The target was a bacterial single-stranded DNA-binding protein, which coats and protects exposed DNA strands.

Target sequence: MNQIVLTGNLGADPEIFYSSEGNPVANFNLAFRSGKKKTGWVKVVTFGKMAEVTEKHLHKGARIGITGSLDQQTWENNEGQTRHSYQLIANQIEFIKTDGRGFKEGQQPDDDIPF

The site lay across several β-strands and adjoining loops, with a hydrophobic center and polar, partly acidic edges. The starting design was a helical minibinder of 73 residues.

Starting sequence: SNRDYMERMARMFQTLADIFARMAEGGDPELRELIRDISRAFDAARERGDRAEMQEAFDKMLRLFDRFRRANQ

Modelled complex:
């Protein structure tokens, strides 16, 4: 069983790449609460319908609920060192309405990231 | 810049290819070989700085991946 469920906010606008036919693939970093005063970060990768949703609707500071699979990528850097990274392959994304207190550029009411 | 774009495209391509290869493990050997062939074509295009051929390889990989996902729903 490989399933992750999180809520969080986008830290920046999604990075989007297109096929020549106009079909997107997108990724973004999601800020989530990992402890009492601790923010965790996970890269989210989206394909197909979820990439279309991301392209059309998600922006810096957007608050979402997400389900997906945890994926580990292993690669070798330019110095020949083995590196590991983790990402969430999105399965379902739900928008979470906010009272206008979502992350906004240049304004932070109490903390760096609203939770 | 074109260099910055090519680096980001290469990272996204690698992410797509790695995810796809893991999903195709233990499956059709012809599919696994095709994934590798497309990946090699992308790498060769990247070494030449050929953005159009990089895009073509990306398109092929994404189309193949979409067909795979639909077949394995």
């Amino acid at each position: 069983m490989n399933q992750i469920v999180l809520t969080g906010n986008l830290g920046a606008d999604p990075e989007i790449f297109y096929s020549s036919e106009g079909n997107p693939v997108a990724n973004f970093n999601l800020a989530f609460r990992s402890g009492k005063k601790k923010t965790g970060w996970v890269k989210v990768v989206t394909f197909g319908k979820m990439a279309e949703v991301t392209e059309k609707h998600l922006h810096k500071g957007a608050r979402i609920g997400i389900t997906g699979s945890l994926d580990q990528q292993t690669w070798e850097n330019n110095e020949g060192q083995t590196r590991h990274s983790y990402q969430l392959i999105a399965n379902q994304i739900e928008f979470i309405k906010t009272d206008g207190r979502g992350f906004k550029e240049g304004q932070q009411p109490d903390d760096d990231i609203p939770f | 810049s074109n260099r910055d774009y090519m680096e980001r495209m290469a990272r996204m391509f690698q992410t797509l290819a790695d995810i796809f290869a893991r999903m195709a493990e233990g499956g059709d050997p012809e599919l696994r070989e095709l994934i590798r062939d497309i990946s090699r074509a992308f790498d060769a295009a990247r070494e030449r700085g050929d953005r159009a051929e990089m895009q073509e390889a990306f398109d092929k990989m994404l189309r193949l991946f979409d067909r795979f996902r639909r077949a394995n729903q």

Binder helix 1 ran across target Phe17, Val25, Val45, Phe47 and Ile89, with salt bridges to Glu15 and Asp71 at opposite ends. Helix 3 shared the hydrophobic center and reached the target loop at Ser20 and Glu21. All structures and binding outcomes here were computed, not measured. Each candidate carried replacements in the template, the best binder up to that point.

## Candidate 1

The pair p.Phe65Met + p.Arg69Trp was predicted to be roughly neutral, and the template stayed. On helix 3, Met65 preserved the contact with target Phe47, and Trp69 packed against that ring, which arginine had only grazed. Binder Leu16 and Ile19 lost their contacts with it, however, so the new packing may simply have displaced the old.

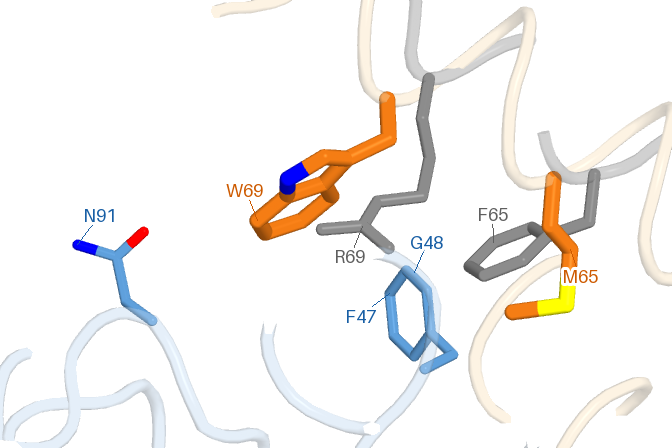
The replacements p.Phe65Met + p.Arg69Trp, with old side chains gray, new ones orange, and target Phe47, Gly48 and Asn91 blue. Dashes in these pictures mark polar contacts in a single prediction; a bond that most other predictions lack is treated as absent in the text.

## Candidate 2

The combination p.Met9Leu + p.Asp18Glu + p.Leu62Arg + p.Phe65Gln was strongly disfavored by the calculation. No reliable binding arrangement emerged. Binder Met9, Leu62 and Phe65 had covered target Phe17, Val25 and Phe47, respectively, while Asp18 hydrogen-bonded to target Gln73. Making two hydrophobic contacts polar at once was a plausible cause.

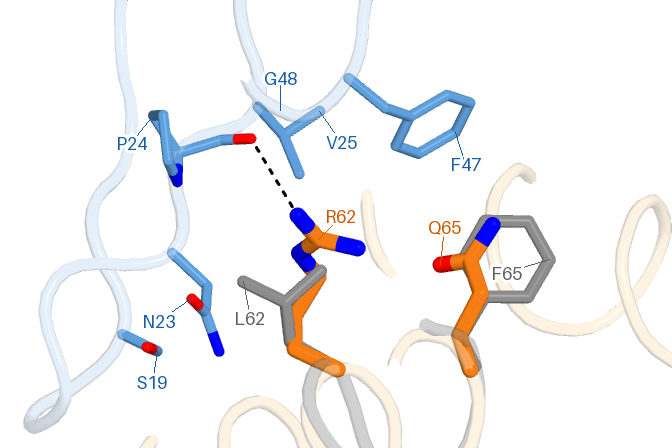
The replacements p.Leu62Arg + p.Phe65Gln near target Val25 and Phe47.

## Candidate 3

Together, p.Arg8Val + p.Thr15Gln + p.Ile19Pro + p.Arg22Asn were predicted to be highly deleterious. The binder could not be placed with confidence. It gave up the arginines paired with target Glu15 and Asp71, and the threonine resting on target Val45. Proline, which lacks a backbone amide hydrogen, probably also distorted helix 1 where Ile19 had met target Phe47 and Ile89.

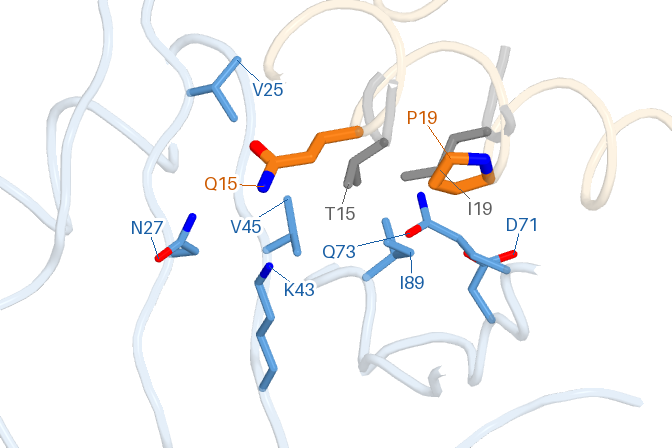
The replacements p.Thr15Gln + p.Ile19Pro near target Lys43, Val45 and Ile89.

## Candidate 4

The pair p.Arg22Asn + p.Leu62Glu was favored by the calculation and entered the template. On helix 1, Asn22 exchanged the salt bridge to target Asp71 for a hydrogen bond and kept the bond to the target's Gln72 backbone. On helix 3, Glu62 only brushed target Val25, where leucine had packed. Binder Met12 gained contacts with target Glu15 and Ile16, while binder Arg8 lost its salt bridge. A compact amide may have suited this polar edge, but neither replacement was tested alone.

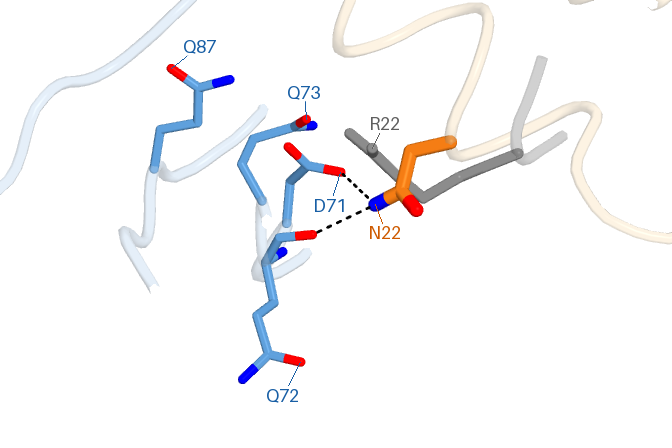
The replacement p.Arg22Asn beside target Asp71, Gln72 and Gln73.

## Candidate 5

With p.Met12Phe + p.Phe65Met, the predicted effect was deleterious. Met65 still touched target Phe47. Compared with methionine, Phe12 left target Glu15 and Ile16 and reached Asn27 and Val45. Meanwhile, binder Thr15 lost target Lys43 and Val45, and binder Arg11 lost its salt bridge to target Glu15. These shifts suggested a less favorable seating of helix 1.

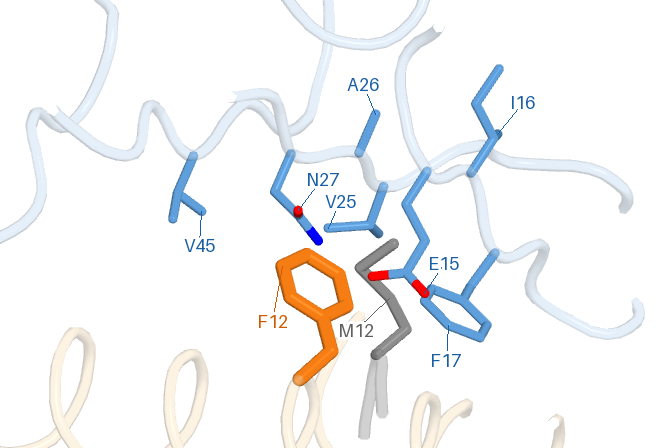
The replacement p.Met12Phe among target Phe17, Val25, Asn27 and Val45.

## Candidate 6

The pair p.Arg8Ile + p.Arg69Gln was heavily disfavored. Binder Arg8 had only skimmed target Glu15 through Phe17, and binder Arg69 had done little more at target Phe47 and Gly48. Such light contacts did not explain the result, and the variant gave no dependable complex to inspect.

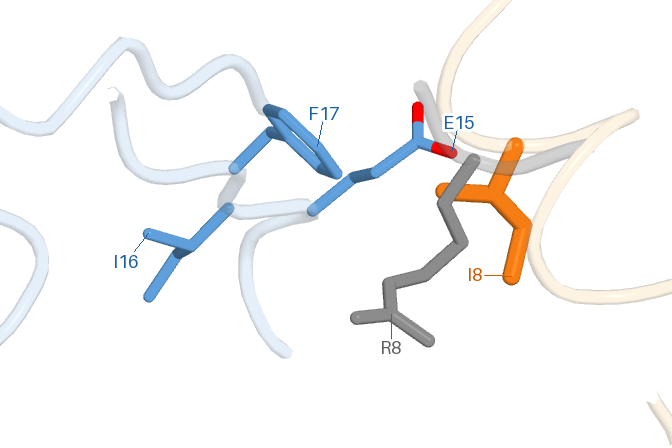
The replacement p.Arg8Ile, overlaid on the template's pose, near target Glu15, Ile16 and Phe17.

## Candidate 7

Introducing p.Phe58Leu + p.Phe65Leu was predicted to be severely deleterious, and left the binding mode uncertain. On helix 3, Phe58 had lain against target Phe17 and Ser19, and Phe65 against target Phe47. Leucine retained hydrophobicity, but perhaps lacked the reach and flat face needed against these aromatic residues.

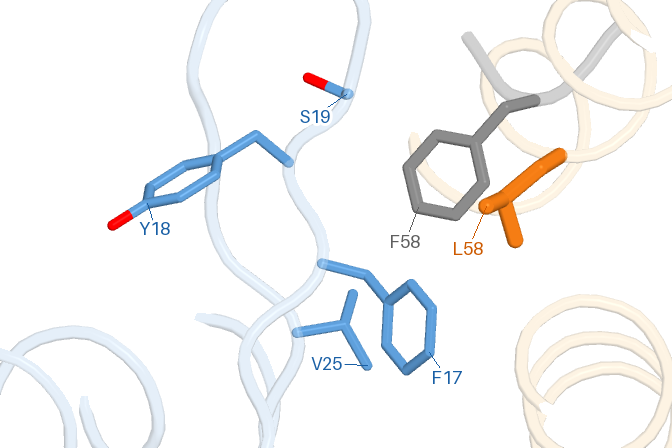
The replacement p.Phe58Leu near target Phe17, Ser19 and Val25.

## Candidate 8

The combination p.Asp18Asn + p.Phe20Leu was strongly disfavored by the calculation. Binder Asp18 had bonded through its backbone to target Gln73; Asn18 packed there instead and hydrogen-bonded to target Asp71. Binder Ile19 lost target Gln87. Position 20 made no lasting target contact in either form, so any cost there may have come from the binder's own packing.

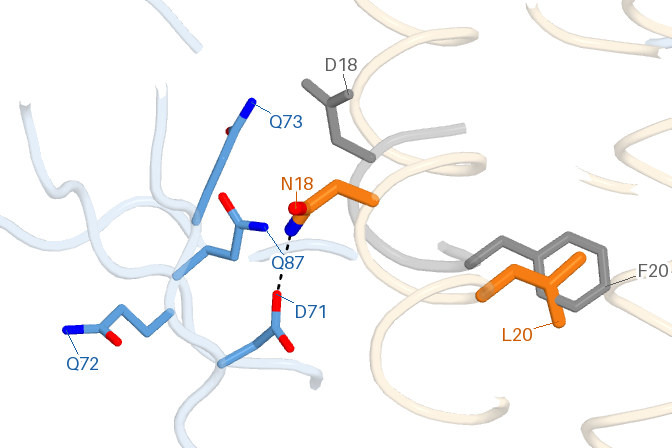
The replacements p.Asp18Asn + p.Phe20Leu with target Asp71, Gln73 and Gln87.

## Candidate 9

For p.Gln55Thr + p.Phe58Ser + p.Glu62Thr + p.Arg69Phe, all on helix 3, the prediction was sharply deleterious, with no trustworthy pose. Binder Gln55 and Phe58 had both covered target Phe17, and Gln55 had bonded to the target's Tyr18 backbone. Shorter polar residues probably left this patch exposed.

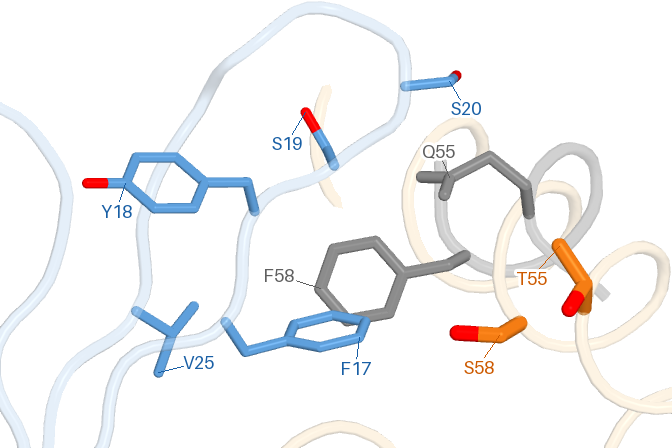
The replacements p.Gln55Thr + p.Phe58Ser near target Phe17, Tyr18 and Ser19.

## Candidate 10

The set p.Arg8Lys + p.Arg11Asp + p.Gln55Glu + p.Arg63Lys was disfavored by a wide margin. Its interface could not be reliably modelled. Binder Arg11 and Arg63 had formed salt bridges with target Glu15 and Glu21, respectively. Lysine preserved positive charge, but Asp11 likely turned attraction into repulsion, and Glu55 brought another acid to the site.

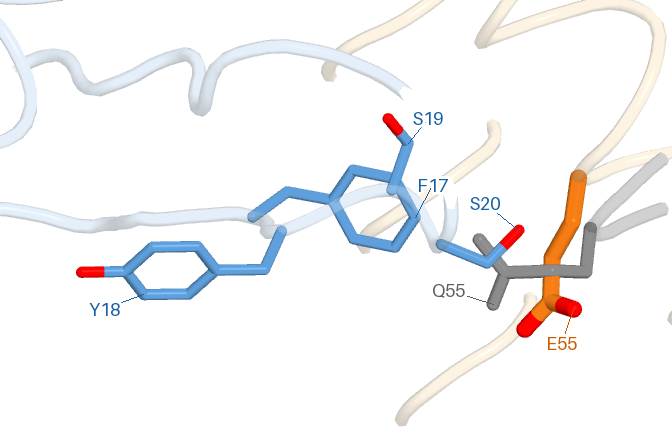
The replacement p.Gln55Glu beside target Phe17 through Ser20.

## Candidate 11

The pair p.Met12Lys + p.Phe58Leu was predicted to be highly deleterious, and yielded no convincing complex. Binder Met12 had sat on target Phe17, Val25 and their neighbors, where burying a lysine charge would probably be costly. The smaller binder Leu58 may also have covered target Phe17 less well.

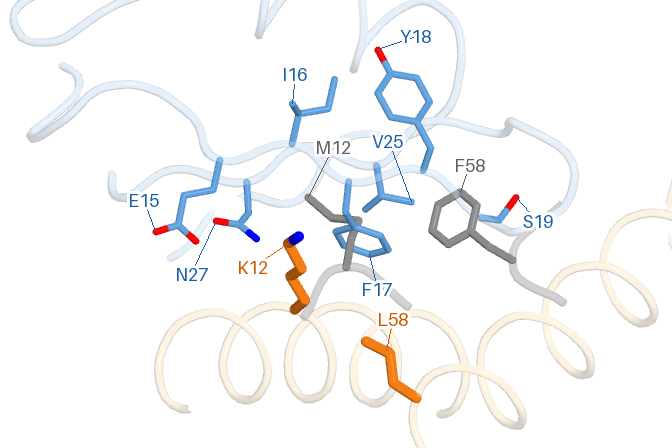
The replacements p.Met12Lys + p.Phe58Leu around target Phe17 and Val25.

## Candidate 12

Taken together, p.Asp18Gln + p.Gln55Ile + p.Asp59Gln + p.Arg69Leu were strongly disfavored. The new contacts were uncertain. Binder Asp59 had hydrogen-bonded to both the side chain and backbone of target Ser20, a geometry the longer, uncharged glutamine may have missed. Isoleucine could not reproduce the side-chain bond from binder Gln55 to the target's Tyr18 backbone.

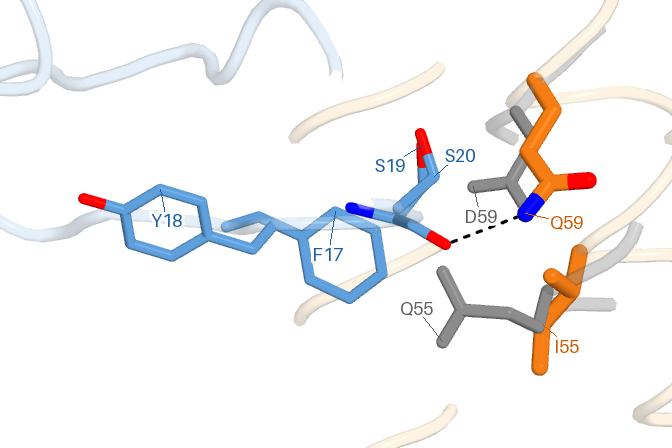
The replacements p.Gln55Ile + p.Asp59Gln near target Tyr18, Ser19 and Ser20.

## Candidate 13

The single replacement p.Glu62Tyr was predicted to be beneficial and was carried forward. Where glutamate had scarcely made contact, tyrosine packed against target Asn23, Pro24 and Val25 and hydrogen-bonded to the backbones of Pro24 and Gly48. Its ring and hydroxyl apparently suited a hydrophobic surface bordered by exposed backbone. Binder Asp59 also gained hydrogen bonds around the target loop, although it approached the like charge of target Glu21.

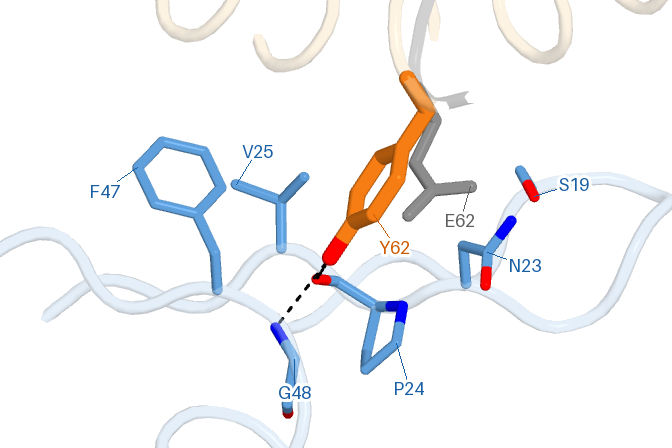
The replacement p.Glu62Tyr among target Asn23, Pro24, Val25 and Gly48.

## Candidate 14

The set p.Met12Phe + p.Thr15Ile + p.Arg69Met + p.Asn72His was favored by the calculation and gave the new template. Binder Phe12 kept methionine's contacts with target Glu15, Ile16, Phe17 and Val25. Binder Ile15 gave up the hydrogen bond to target Lys43 but stayed on Val45. Binder Met69 and His72 made no persistent contact. Fuller hydrophobic coverage by helix 1 was a plausible explanation, although Phe12 had also appeared in the disfavored candidate 5 and could not be credited alone.

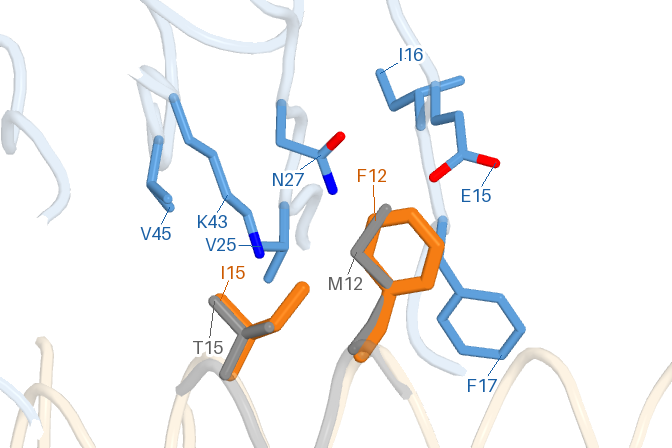
The replacements p.Met12Phe + p.Thr15Ile near target Phe17, Val25, Lys43 and Val45.

## Candidate 15

On helix 1, p.Met9Leu + p.Arg11Gln + p.Asp18Leu + p.Asn22Gln was predicted to be deleterious. Leu9 still met target Phe17, but Gln11 lost the salt bridge to target Glu15. Leu18 and Gln22 packed against target Gln73 and Asp71, respectively, without their predecessors' hydrogen bonds. Packing alone seemed a poor substitute at these polar edges.

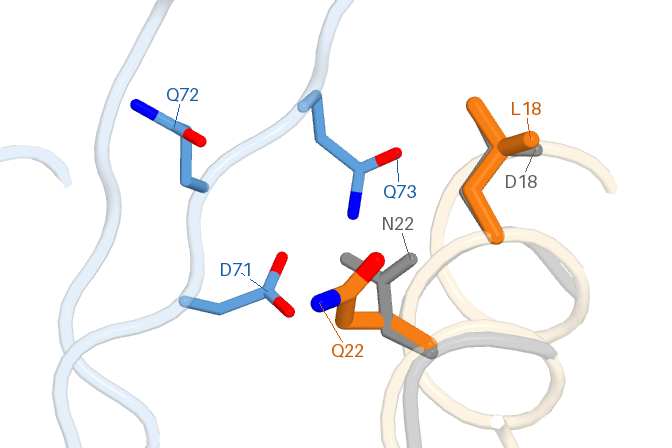
The replacements p.Asp18Leu + p.Asn22Gln beside target Asp71, Gln72 and Gln73.

## Candidate 16

The pair p.Tyr62Phe + p.Phe65Leu was heavily disfavored by the calculation. Binder Phe62 packed against target Asn23, Val25 and Phe47 but, lacking the hydroxyl, lost the backbone bonds to target Pro24 and Gly48. That loss probably mattered. Binder Leu65 still reached target Phe47, but may have shared the cost, having also featured in candidate 7.

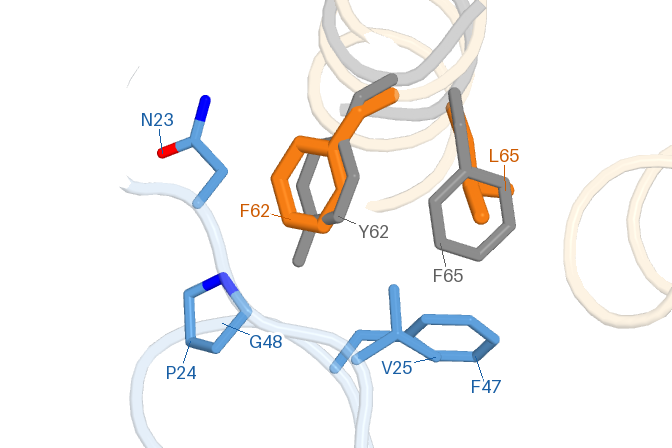
The replacements p.Tyr62Phe + p.Phe65Leu near target Pro24, Phe47 and Gly48.

## What the predictions favored

Candidate 14 was the best design, with a confidently modelled interface and far better predicted binding than the start. Its net changes were p.Met12Phe + p.Thr15Ile + p.Arg22Asn + p.Leu62Tyr + p.Arg69Met + p.Asn72His.

Final sequence: SNRDYMERMARFFQILADIFANMAEGGDPELRELIRDISRAFDAARERGDRAEMQEAFDKMYRLFDRFMRAHQ

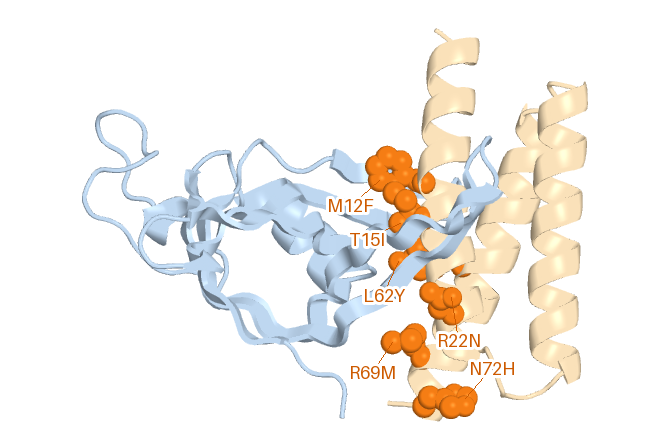
The final complex, with the target pale blue, the binder pale orange and side chains differing from the start as orange spheres.

The predictions favored broad hydrophobic coverage of target Phe17, Val25, Val45 and Phe47, supplied by binder Tyr5, Met9, Phe12, Ile15, Leu16, Ile19, Phe58 and Phe65. Binder position 62 was best served by tyrosine, which both packed and bonded to the target backbone; its gain over glutamate was the only one isolated.

At the edges, the favored binder had matched polar partners: Arg11 and Arg63 for target Glu15 and Glu21, Asn22 for target Asp71 and Gln72, and Asp59 for the target's Ser20 loop.

The evidence on what to avoid came from combined replacements. It argued against proline within helix 1, a charge at binder position 12, an acid at 11, smaller residues at 58, leucine at 65, and trading edge hydrogen bonds for packing alone.